Designing a minibinder against a Panacea domain protein

A phenylalanine near the target's C-terminus stands out in this site, a large hydrophobic ring on a helix rich in acidic residues. The target is a Panacea domain-containing protein from Hyphomicrobiales, and the binder is a helical miniprotein of 81 residues. Every structure and binding outcome here is computed rather than measured.

Target sequence: MDKEKAVEALVYIAREFPRVGRFHASKILYFAERKHLREYGRPIVGDRYIAMENGPVPSFAYDVLRGTVVPDDRELVIGALRQNDRFRHPAYEAEREPDLDVFSATDIECLNWAIEHCRLKTFGAISDETHTHVAWDRARLNGPMSFDDFMDGADPDVVEDAEEFASYGVL

Starting binder: MESEEERRRRIEEFRRLLRELLALFREGEEIIEEAKRRGKPSPRFRRFLEKLKRFIEKHPKAFPPYQFYKFLRYVERKLRR

This is the structural model for those sequences.
Amino acid sequence: MDKEKAVEALVYIAREFPRVGRFHASKILYFAERKHLREYGRPIVGDRYIAMENGPVPSFAYDVLRGTVVPDDRELVIGALRQNDRFRHPAYEAEREPDLDVFSATDIECLNWAIEHCRLKTFGAISDETHTHVAWDRARLNGPMSFDDFMDGADPDVVEDAEEFASYGVL
Amino acid sequence: MESEEERRRRIEEFRRLLRELLALFREGEEIIEEAKRRGKPSPRFRRFLEKLKRFIEKHPKAFPPYQFYKFLRYVERKLRR
């Protein structure tokens, strides 16, 4: 997975959706990643997803949002997001402009789509939608969601390309 | 507004470019393995990197500009083994 790109994706989301909450930011990343994998055959970030009660959660990106990244990763997140404590739940704003050199046009397309898909939906509506996805449904609660289940029903040629791309690791 | 047909053609073009990138990654793997067997860099290596860089930079709609530098880091890790 690409930790630098994960931080930039969160900065991008917070710029386009000021005051985005932790739940919405997490699900926007999930929907964008899922769309890009299934349509284009490569990840955006490649985060590890956990099937939590209220839907998929990106492990590293969620640690960024919670302020709980390991010490080695702290330099990546410095000056990226500002947490606004005026609300009952944490809300975020971009502290700086995202580095767009980490994104392709298709990455941005999928992020924009996911922002619009989620921004006017309630917590419950988004949660219910993700519960219908095979990747969440087949995973154990609080367990890892599998790549194969992310790609369930996708074009076999797309799946093959995505598997090969992922085999190069941080690429 | 993009039509469904325009979208389909755009996705097909992306898919073609991704396969070309994957073919370049496979070529890069062969050159890395050659360098390991020889115990020194392959003469082809610099030319390959220039080819890969040029390909990525030509297609920013499909690949982020920094994709080349991610490949360089991958090469560095592989050559250390």
């Amino acid at each position: 997975m690409d930790k630098e790109k994960a931080v930039e994706a969160l900065v991008y989301i917070a710029r386009e959706f000021p005051r985005v909450g932790r739940f919405h930011a997490s699900k926007i990343l999930y929907f964008a990643e899922r769309k890009h994998l299934r349509e284009y055959g490569r990840p955006i970030v490649g985060d590890r997803y956990i099937a939590m009660e209220n839907g998929p959660v990106p492990s590293f990106a969620y640690d960024v949002l919670r302020g709980t990244v390991v010490p080695d990763d702290r330099e990546l997140v410095i000056g990226a997001l500002r947490q606004n404590d005026r609300f009952r739940h944490p809300a975020y704003e971009a502290e700086r402009e995202p580095d767009l050199d980490v994104f392709s046009a298709t990455d941005i397309e999928c992020l924009n789509w996911a922002i619009e898909h989620c921004r006017l939906k309630t917590f419950g509506a988004i949660s219910d939608e993700t519960h219908t996805h095979v990747a969440w449904d087949r995973a154990r609660l609080n367990g890892p969601m599998s790549f194969d289940d992310f790609m369930d029903g996708a074009d076999p040629d797309v799946v093959e390309d995505a598997e090969e791309f992922a085999s190069y690791g941080v690429l | 507004m993009e039509s469904e047909e325009e979208r389909r053609r755009r996705i097909e073009e992306f898919r073609r470019l991704l396969r070309e990138l994957l073919a370049l990654f496979r070529e890069g793997e062969e050159i890395i393995e050659e360098a390991k067997r020889r115990g020194k860099p392959s003469p082809r290596f610099r030319r390959f990197l220039e080819k890969l860089k040029r390909f990525i930079e030509k297609h920013p709609k499909a690949f982020p500009p920094y994709q080349f530098y991610k490949f360089l880091r991958y090469v560095e890790r592989k050559l250390r083994r």

That ring is target Phe165. The binder's first helix runs past it and target Tyr40, a binder loop meets the backbone of target Ala105 and Thr106, and the third helix reaches both ends of the target chain. Each design applies swaps to the incumbent, the best binder so far. Residues belong to the binder unless marked as the target's.

The binder with Arg15Lys/Leu22Val/Glu29Tyr/Ala62Ser is predicted to underperform the incumbent badly. It has no reliable pose, so only the old contacts offer clues. In the first helix, Arg15 forms a salt bridge with target Asp161, and Leu22 rests against target Asp161, Glu164 and Phe165. Shorter side chains may not reach these partners.

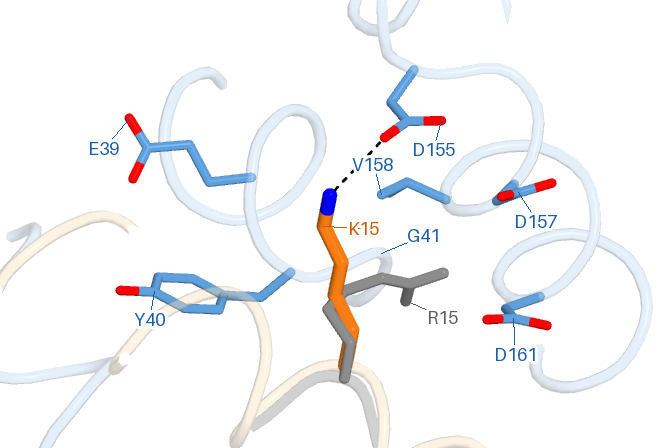
Arg15Lys near target Tyr40, Asp157 and Asp161, with the old side chain gray, the new one orange and target residues blue. Here and below, any dashes link polar atoms that lie close in one sampled model; only those that persist from model to model count as bonds in the text.

Glu29Asp/Lys61Phe is predicted to benefit binding, and both swaps carry forward. Asp29 stays against target Tyr168 and adds a hydrogen bond to it. In the loop, Phe61 keeps the backbone hydrogen bonds while shifting its packing from target Ala105 to Thr106, and Pro60 gains a backbone bond to target Ala105. Either swap could be responsible.

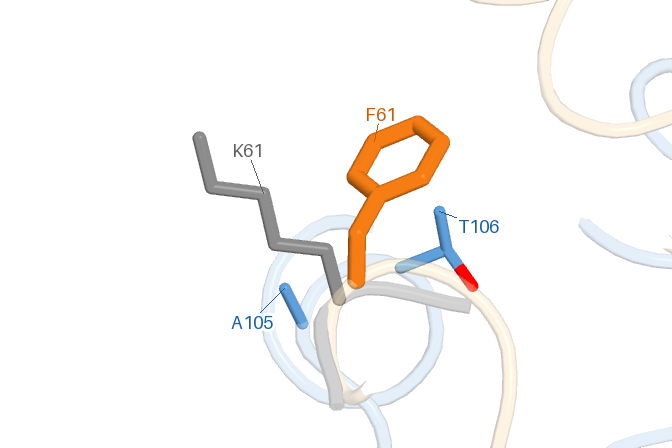
Lys61Phe beside target Ala105 and Thr106.

With Arg10Tyr/Leu21Trp/Leu22Ser/Tyr74Phe, predicted binding goes down sharply. The variant cannot be placed with confidence. Tyrosine cannot replace the salt bridge from Arg10 to target Glu109, and both leucines normally touch target Phe165, where a bulky ring next to a small polar serine plausibly fits poorly.

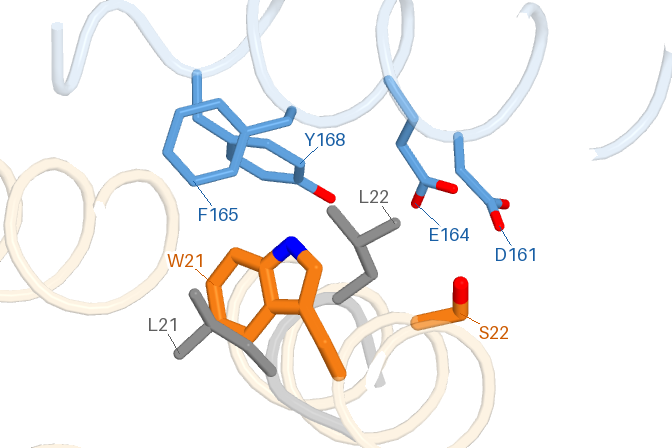
Leu22Ser/Leu21Trp laid onto the incumbent's pose, with target Asp161, Glu164, Phe165 and Tyr168.

Ala62Val/Lys70Ala is expected to make the binder far inferior to the incumbent. Val62 retains the loop's backbone hydrogen bond to target Arg42. In the third helix, Lys70 pairs with target Asp2 and lies against target Leu171, whereas Ala70 only grazes target Val170. That loss is a likely cost, though the branched valine may also disturb the loop.

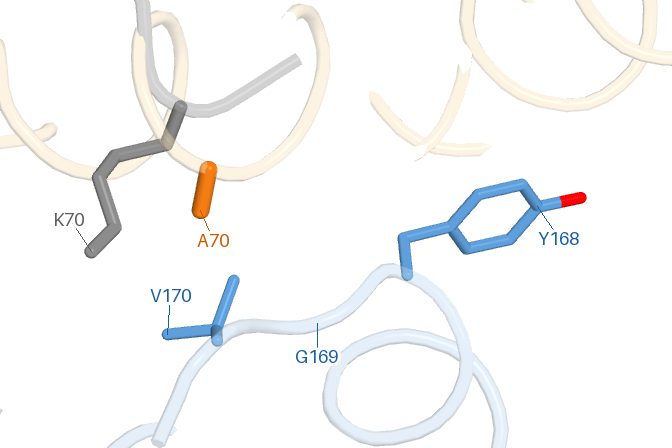
Lys70Ala near target Tyr168, Gly169 and Val170, with the old binder laid onto the new pose.

Between the incumbent and the Arg10Glu/Phe14His/Asp29Ala/Tyr66Lys variant, the better predicted binder is the incumbent, by far. Glu10 faces target Glu109 with a like charge where there was a salt bridge. His14 loses the phenylalanine's contacts with target His36 and Arg42, and Ala29 lets go of target Tyr168. Lys66 gains salt bridges to target Glu4 and Asp99, apparently too little to compensate.

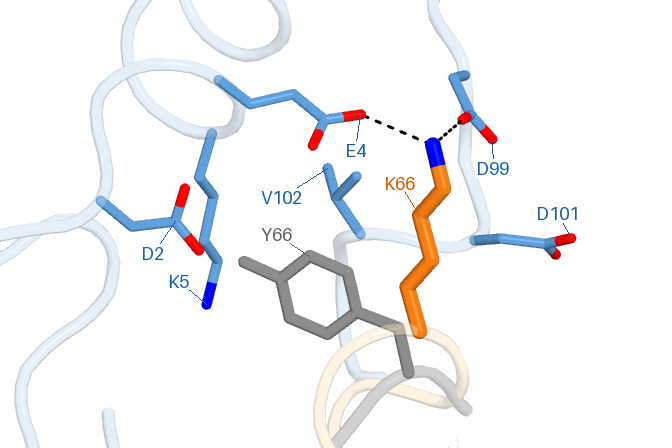
Tyr66Lys among target Asp2, Glu4, Asp99, Asp101 and Val102.

The Arg7Lys/Pro64Val variant performs far worse than the incumbent in the predictions. No dependable pose emerges. Arg7 normally pairs with target Glu39, and Pro64 nestles against target Val102 and Phe103. Since lysine keeps the charge, I suspect the loss of proline's rigidity just before the third helix, but the two effects cannot be separated.

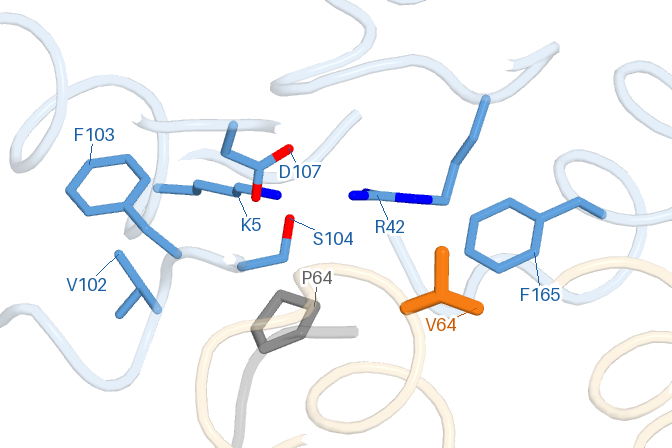
Pro64Val laid onto the incumbent's pose, near target Val102, Phe103 and Ser104.

The binder with Phe14Trp/Leu22Phe/Lys70Ile/Phe71Ile is predicted to fall far short of the incumbent. Its placement is uncertain. Phe14 already fits among target His36, Tyr40, Arg42 and Thr106, so enlarging it along with Leu22 could crowd the first helix off the surface. Isoleucine at 70 also cannot form the salt bridge to target Asp2.

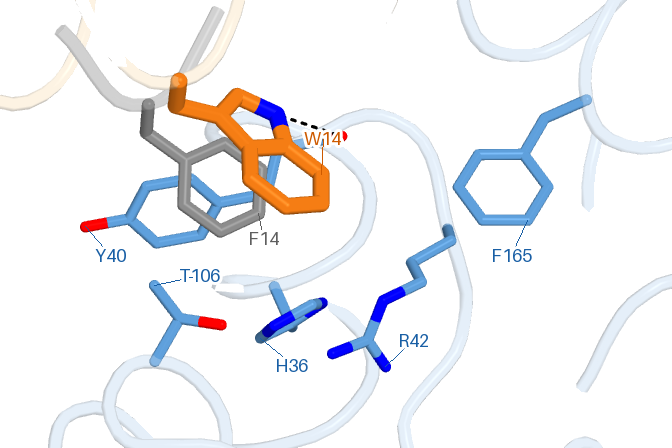
Phe14Trp with target His36, Tyr40, Arg42 and Thr106.

Applied to this binder, Tyr66Arg/Gln67Met is predicted to help binding, and the variant becomes the incumbent. Arg66 trades a hydrogen bond to target Asp2 for a salt bridge to target Asp99, keeping its backbone bond to target Asp101. Where Gln67 only brushes target Phe165, Met67 settles against that ring and target Val170. Both make chemical sense, putting a cation among acids and a flexible nonpolar chain on a hydrophobic patch.

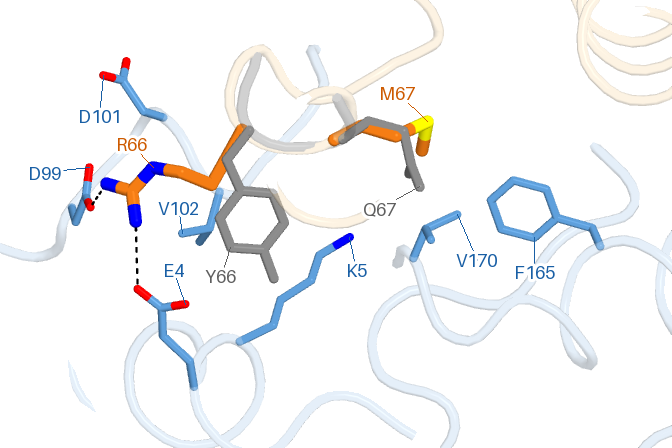
Tyr66Arg/Gln67Met with target Asp99, Asp101, Val102, Phe165 and Val170.

With Leu18Phe/Phe61Lys, predicted binding stays about where it is, and so does the incumbent. Leu18 touches target Arg42 and Phe165, and the larger Phe18 also reaches target Tyr40, Gly41 and Asp161. Meanwhile Lys61 loses hold of target Thr106, and Phe14 and Leu21 shed some packing. Gains and losses may simply cancel.

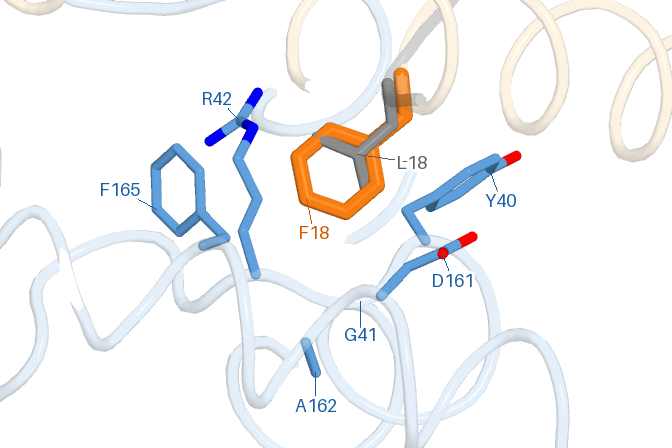
Leu18Phe among target Tyr40, Gly41, Arg42, Asp161 and Phe165.

Leu18Val/Leu22Glu/Phe63Arg/Pro65Trp is expected to leave the binder much inferior to the incumbent. There is no trustworthy pose to inspect. Both leucines help cover target Phe165, and Glu22 would bring a negative charge up to target Asp161 and Glu164. Replacing Pro65, which rests on target Asp101, might also unsettle the start of the third helix.

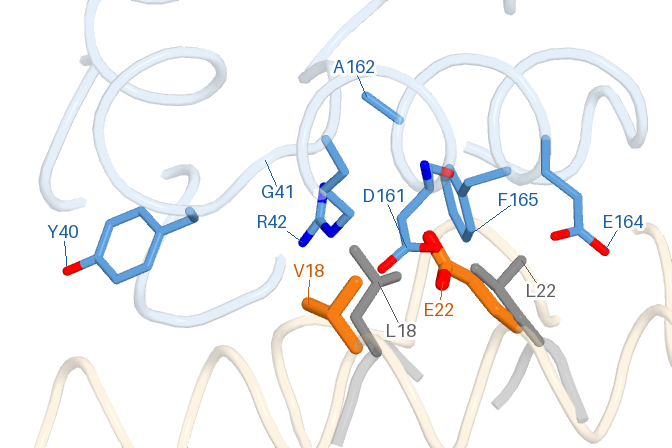
Leu22Glu/Leu18Val laid onto the incumbent's pose, with target Arg42, Asp161, Glu164 and Phe165.

Of the incumbent and the Leu22Gln/Phe61Lys variant, the predictions strongly prefer the incumbent. Gln22 hydrogen-bonds to the backbone of target Asp161 and still meets target Phe165, but loses leucine's packing against target Asp161 and Glu164. Lys61 keeps the loop's backbone bonds. It also appeared in the roughly neutral design, which points toward the polar Gln22 as the main cost.

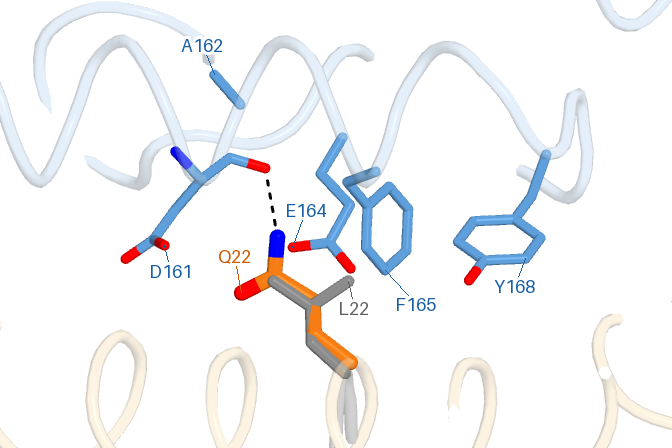
Leu22Gln beside target Asp161, Glu164 and Phe165.

The Pro60Ser/Ala62Phe variant is computed to perform worse than the incumbent. Ser60 loses the backbone bond to target Ala105. Phe62 adds a backbone bond to target Ser104 and leans on target Thr106, while Phe14 loses contact with that threonine and target His36. The new ring may be competing with the old one for space.

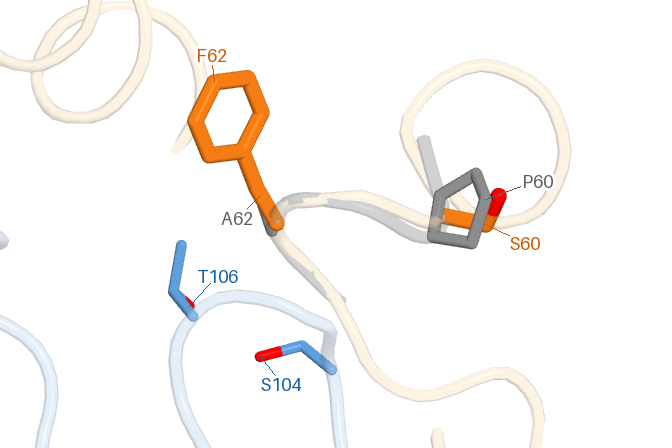
Ala62Phe/Pro60Ser with target Ser104 and Thr106.

The binder with Arg7His/Tyr74Met is predicted to trail the incumbent by a wide margin. Histidine, shorter and mostly uncharged, reduces the salt bridge with target Glu39 to a hydrogen bond. Met74 hardly reaches target Tyr168, which the tyrosine ring lay against. The design thus seems to loosen both helices at once.

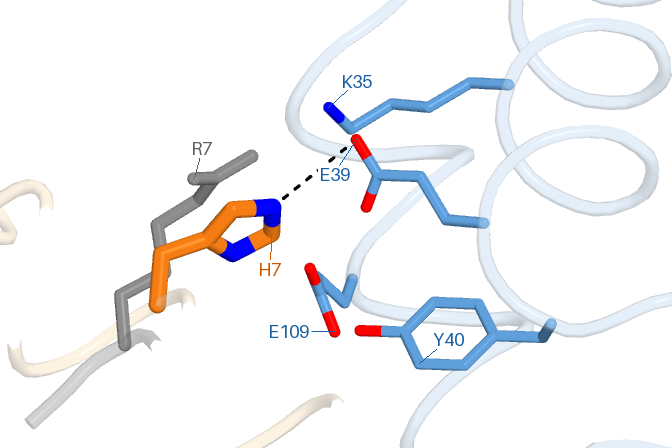
Arg7His near target Lys35, Glu39, Tyr40 and Glu109.

Pro64Asp/Phe71Trp is predicted to be detrimental to binding. Asp64 stays against target Val102 and Phe103 and pairs with target Lys5, but it also sits near the like charge of target Asp107. Trp71 touches target Val170 just as Phe71 does. Repulsion or a floppier loop could explain the drop, as could contacts lost along the first helix.

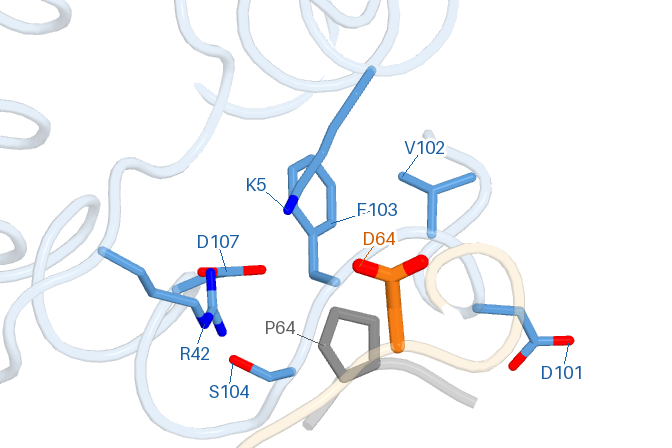
Pro64Asp among target Lys5, Val102, Phe103 and Asp107.

With Phe14Leu/Arg19Val, modelled binding goes down steeply. No convincing pose is found. Arg19 only skims target Asp161 in the incumbent, while Phe14 is well seated between target Tyr40 and Thr106. Losing the ring seems the likelier cause, although valine is also a poor helix former.

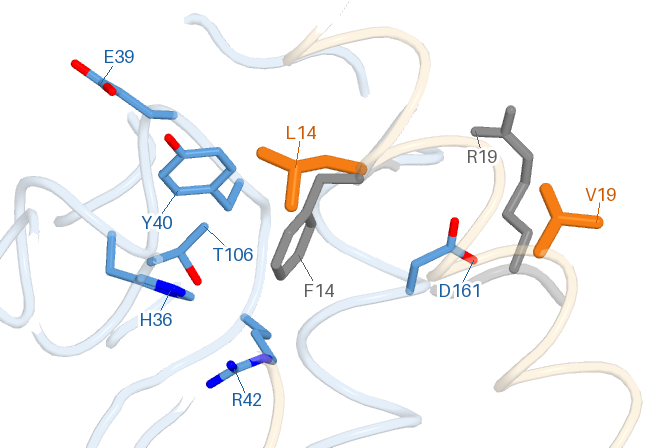
Phe14Leu/Arg19Val laid onto the incumbent's pose, with target His36, Tyr40, Arg42, Thr106 and Asp161.

Leu18Ala/Arg19Gln/Leu21Thr/Leu22Thr is expected to make a far weaker binder than the incumbent. Ala18 still touches target Phe165 but no longer target Arg42. Gln19 and Thr21 make no lasting contact, and Thr22 shifts to target Tyr168. Phe25 also comes off target Phe165, so the probable cause is the loss of hydrophobic cover over that ring.

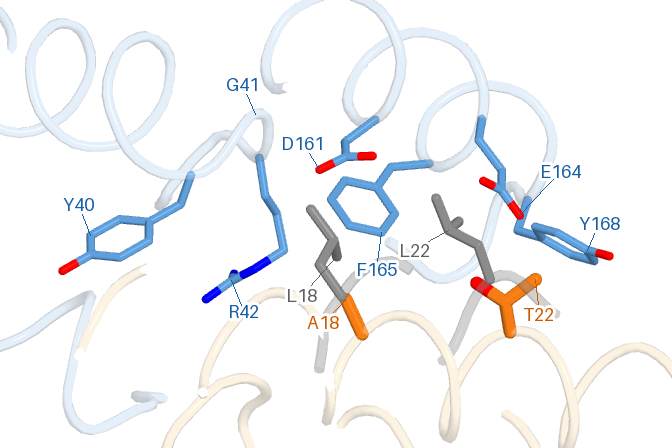
Leu22Thr/Leu18Ala with target Arg42, Asp161, Phe165 and Tyr168.

Between the incumbent and the Glu12Arg/Leu18Phe/Lys70Gln/Tyr74Trp variant, the better predicted binder is the variant, and all its swaps are kept. Phe18 extends the leucine's packing to target Gly41 and Asp161. Trp74 stays against target Tyr168 and adds a hydrogen bond to its backbone. Gln70 holds target Asp2 by a hydrogen bond in place of a salt bridge. Position 12 has no stable contact before or after, though arginine may suit the acidic surface from a distance. No swap can be credited alone.

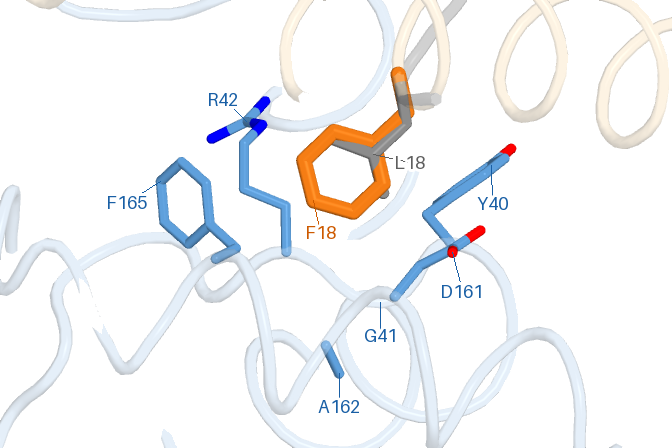
Leu18Phe with target Gly41, Arg42, Asp161 and Phe165.

The Phe14Gln/Leu22Lys variant is predicted to perform much worse than the incumbent. Gln14 keeps target Tyr40 and Thr106 but loses target His36 and Arg42. Lys22 retains the leucine's packing partners and adds salt bridges to target Asp161 and Glu164, while Arg15 loses its own to target Asp161. New charge pairs apparently do not repay the loss of two hydrophobic side chains.

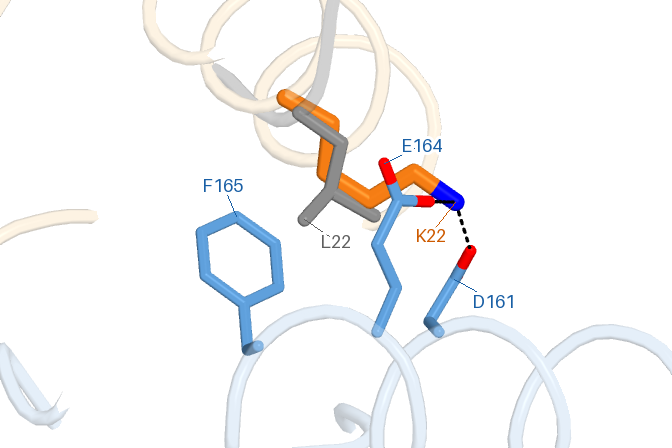
Leu22Lys beside target Asp161, Glu164 and Phe165.

The best design overall carries Glu12Arg/Leu18Phe/Glu29Asp/Lys61Phe/Tyr66Arg/Gln67Met/Lys70Gln/Tyr74Trp. It is predicted to bind far better than the starting binder, with a confidently modelled interface.

Final binder: MESEEERRRRIREFRRLFRELLALFREGDEIIEEAKRRGKPSPRFRRFLEKLKRFIEKHPFAFPPRMFYQFLRWVERKLRR

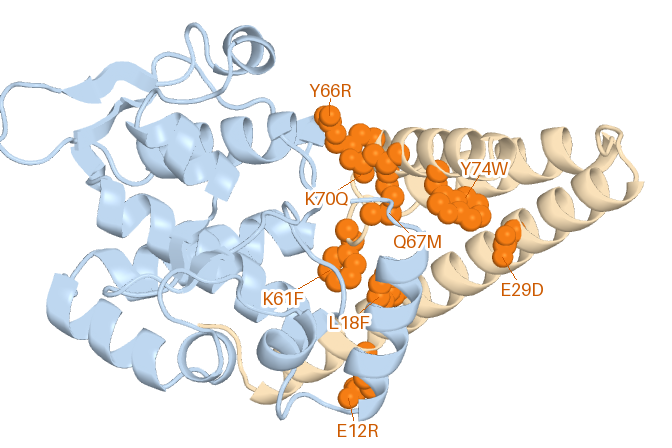
The final complex, with the target pale blue, the binder pale orange and side chains that differ from the start as orange spheres.

The predictions favor a hydrophobic face on the first helix, with Phe14 against target His36, Tyr40, Arg42 and Thr106, and with Leu21, Leu22, Phe25 and a leucine or phenylalanine at 18 around target Phe165. Arginines flank this face: Arg7 pairs with target Glu39, Arg10 with target Glu109, Arg15 and Arg19 with target Asp161, and Arg26 with target Glu164. Asp29 no longer contacts the target in the final complex, so its value is uncertain.

In the loop, they favor backbone hydrogen bonds to target Ala105 and Thr106, with Phe61, a small residue at 62 and prolines at 60 and 64. In the third helix, the preferred combination is Arg66 among the acids (target Asp2 and Glu4 in the final complex), Met67 on target Phe165, a long polar side chain at 70 that reaches target Asp2, and tryptophan or tyrosine at 74 against target Tyr168.

They argue against acids at 10, 22 or 64, where the target has acids of its own, and against trimming the side chains around target Phe165. Every design that replaces Phe14 or Leu22 is predicted to bind far worse, whether the substitute is larger, smaller or more polar. Those swaps always come with others, but the pattern makes these the two residues I would be slowest to change.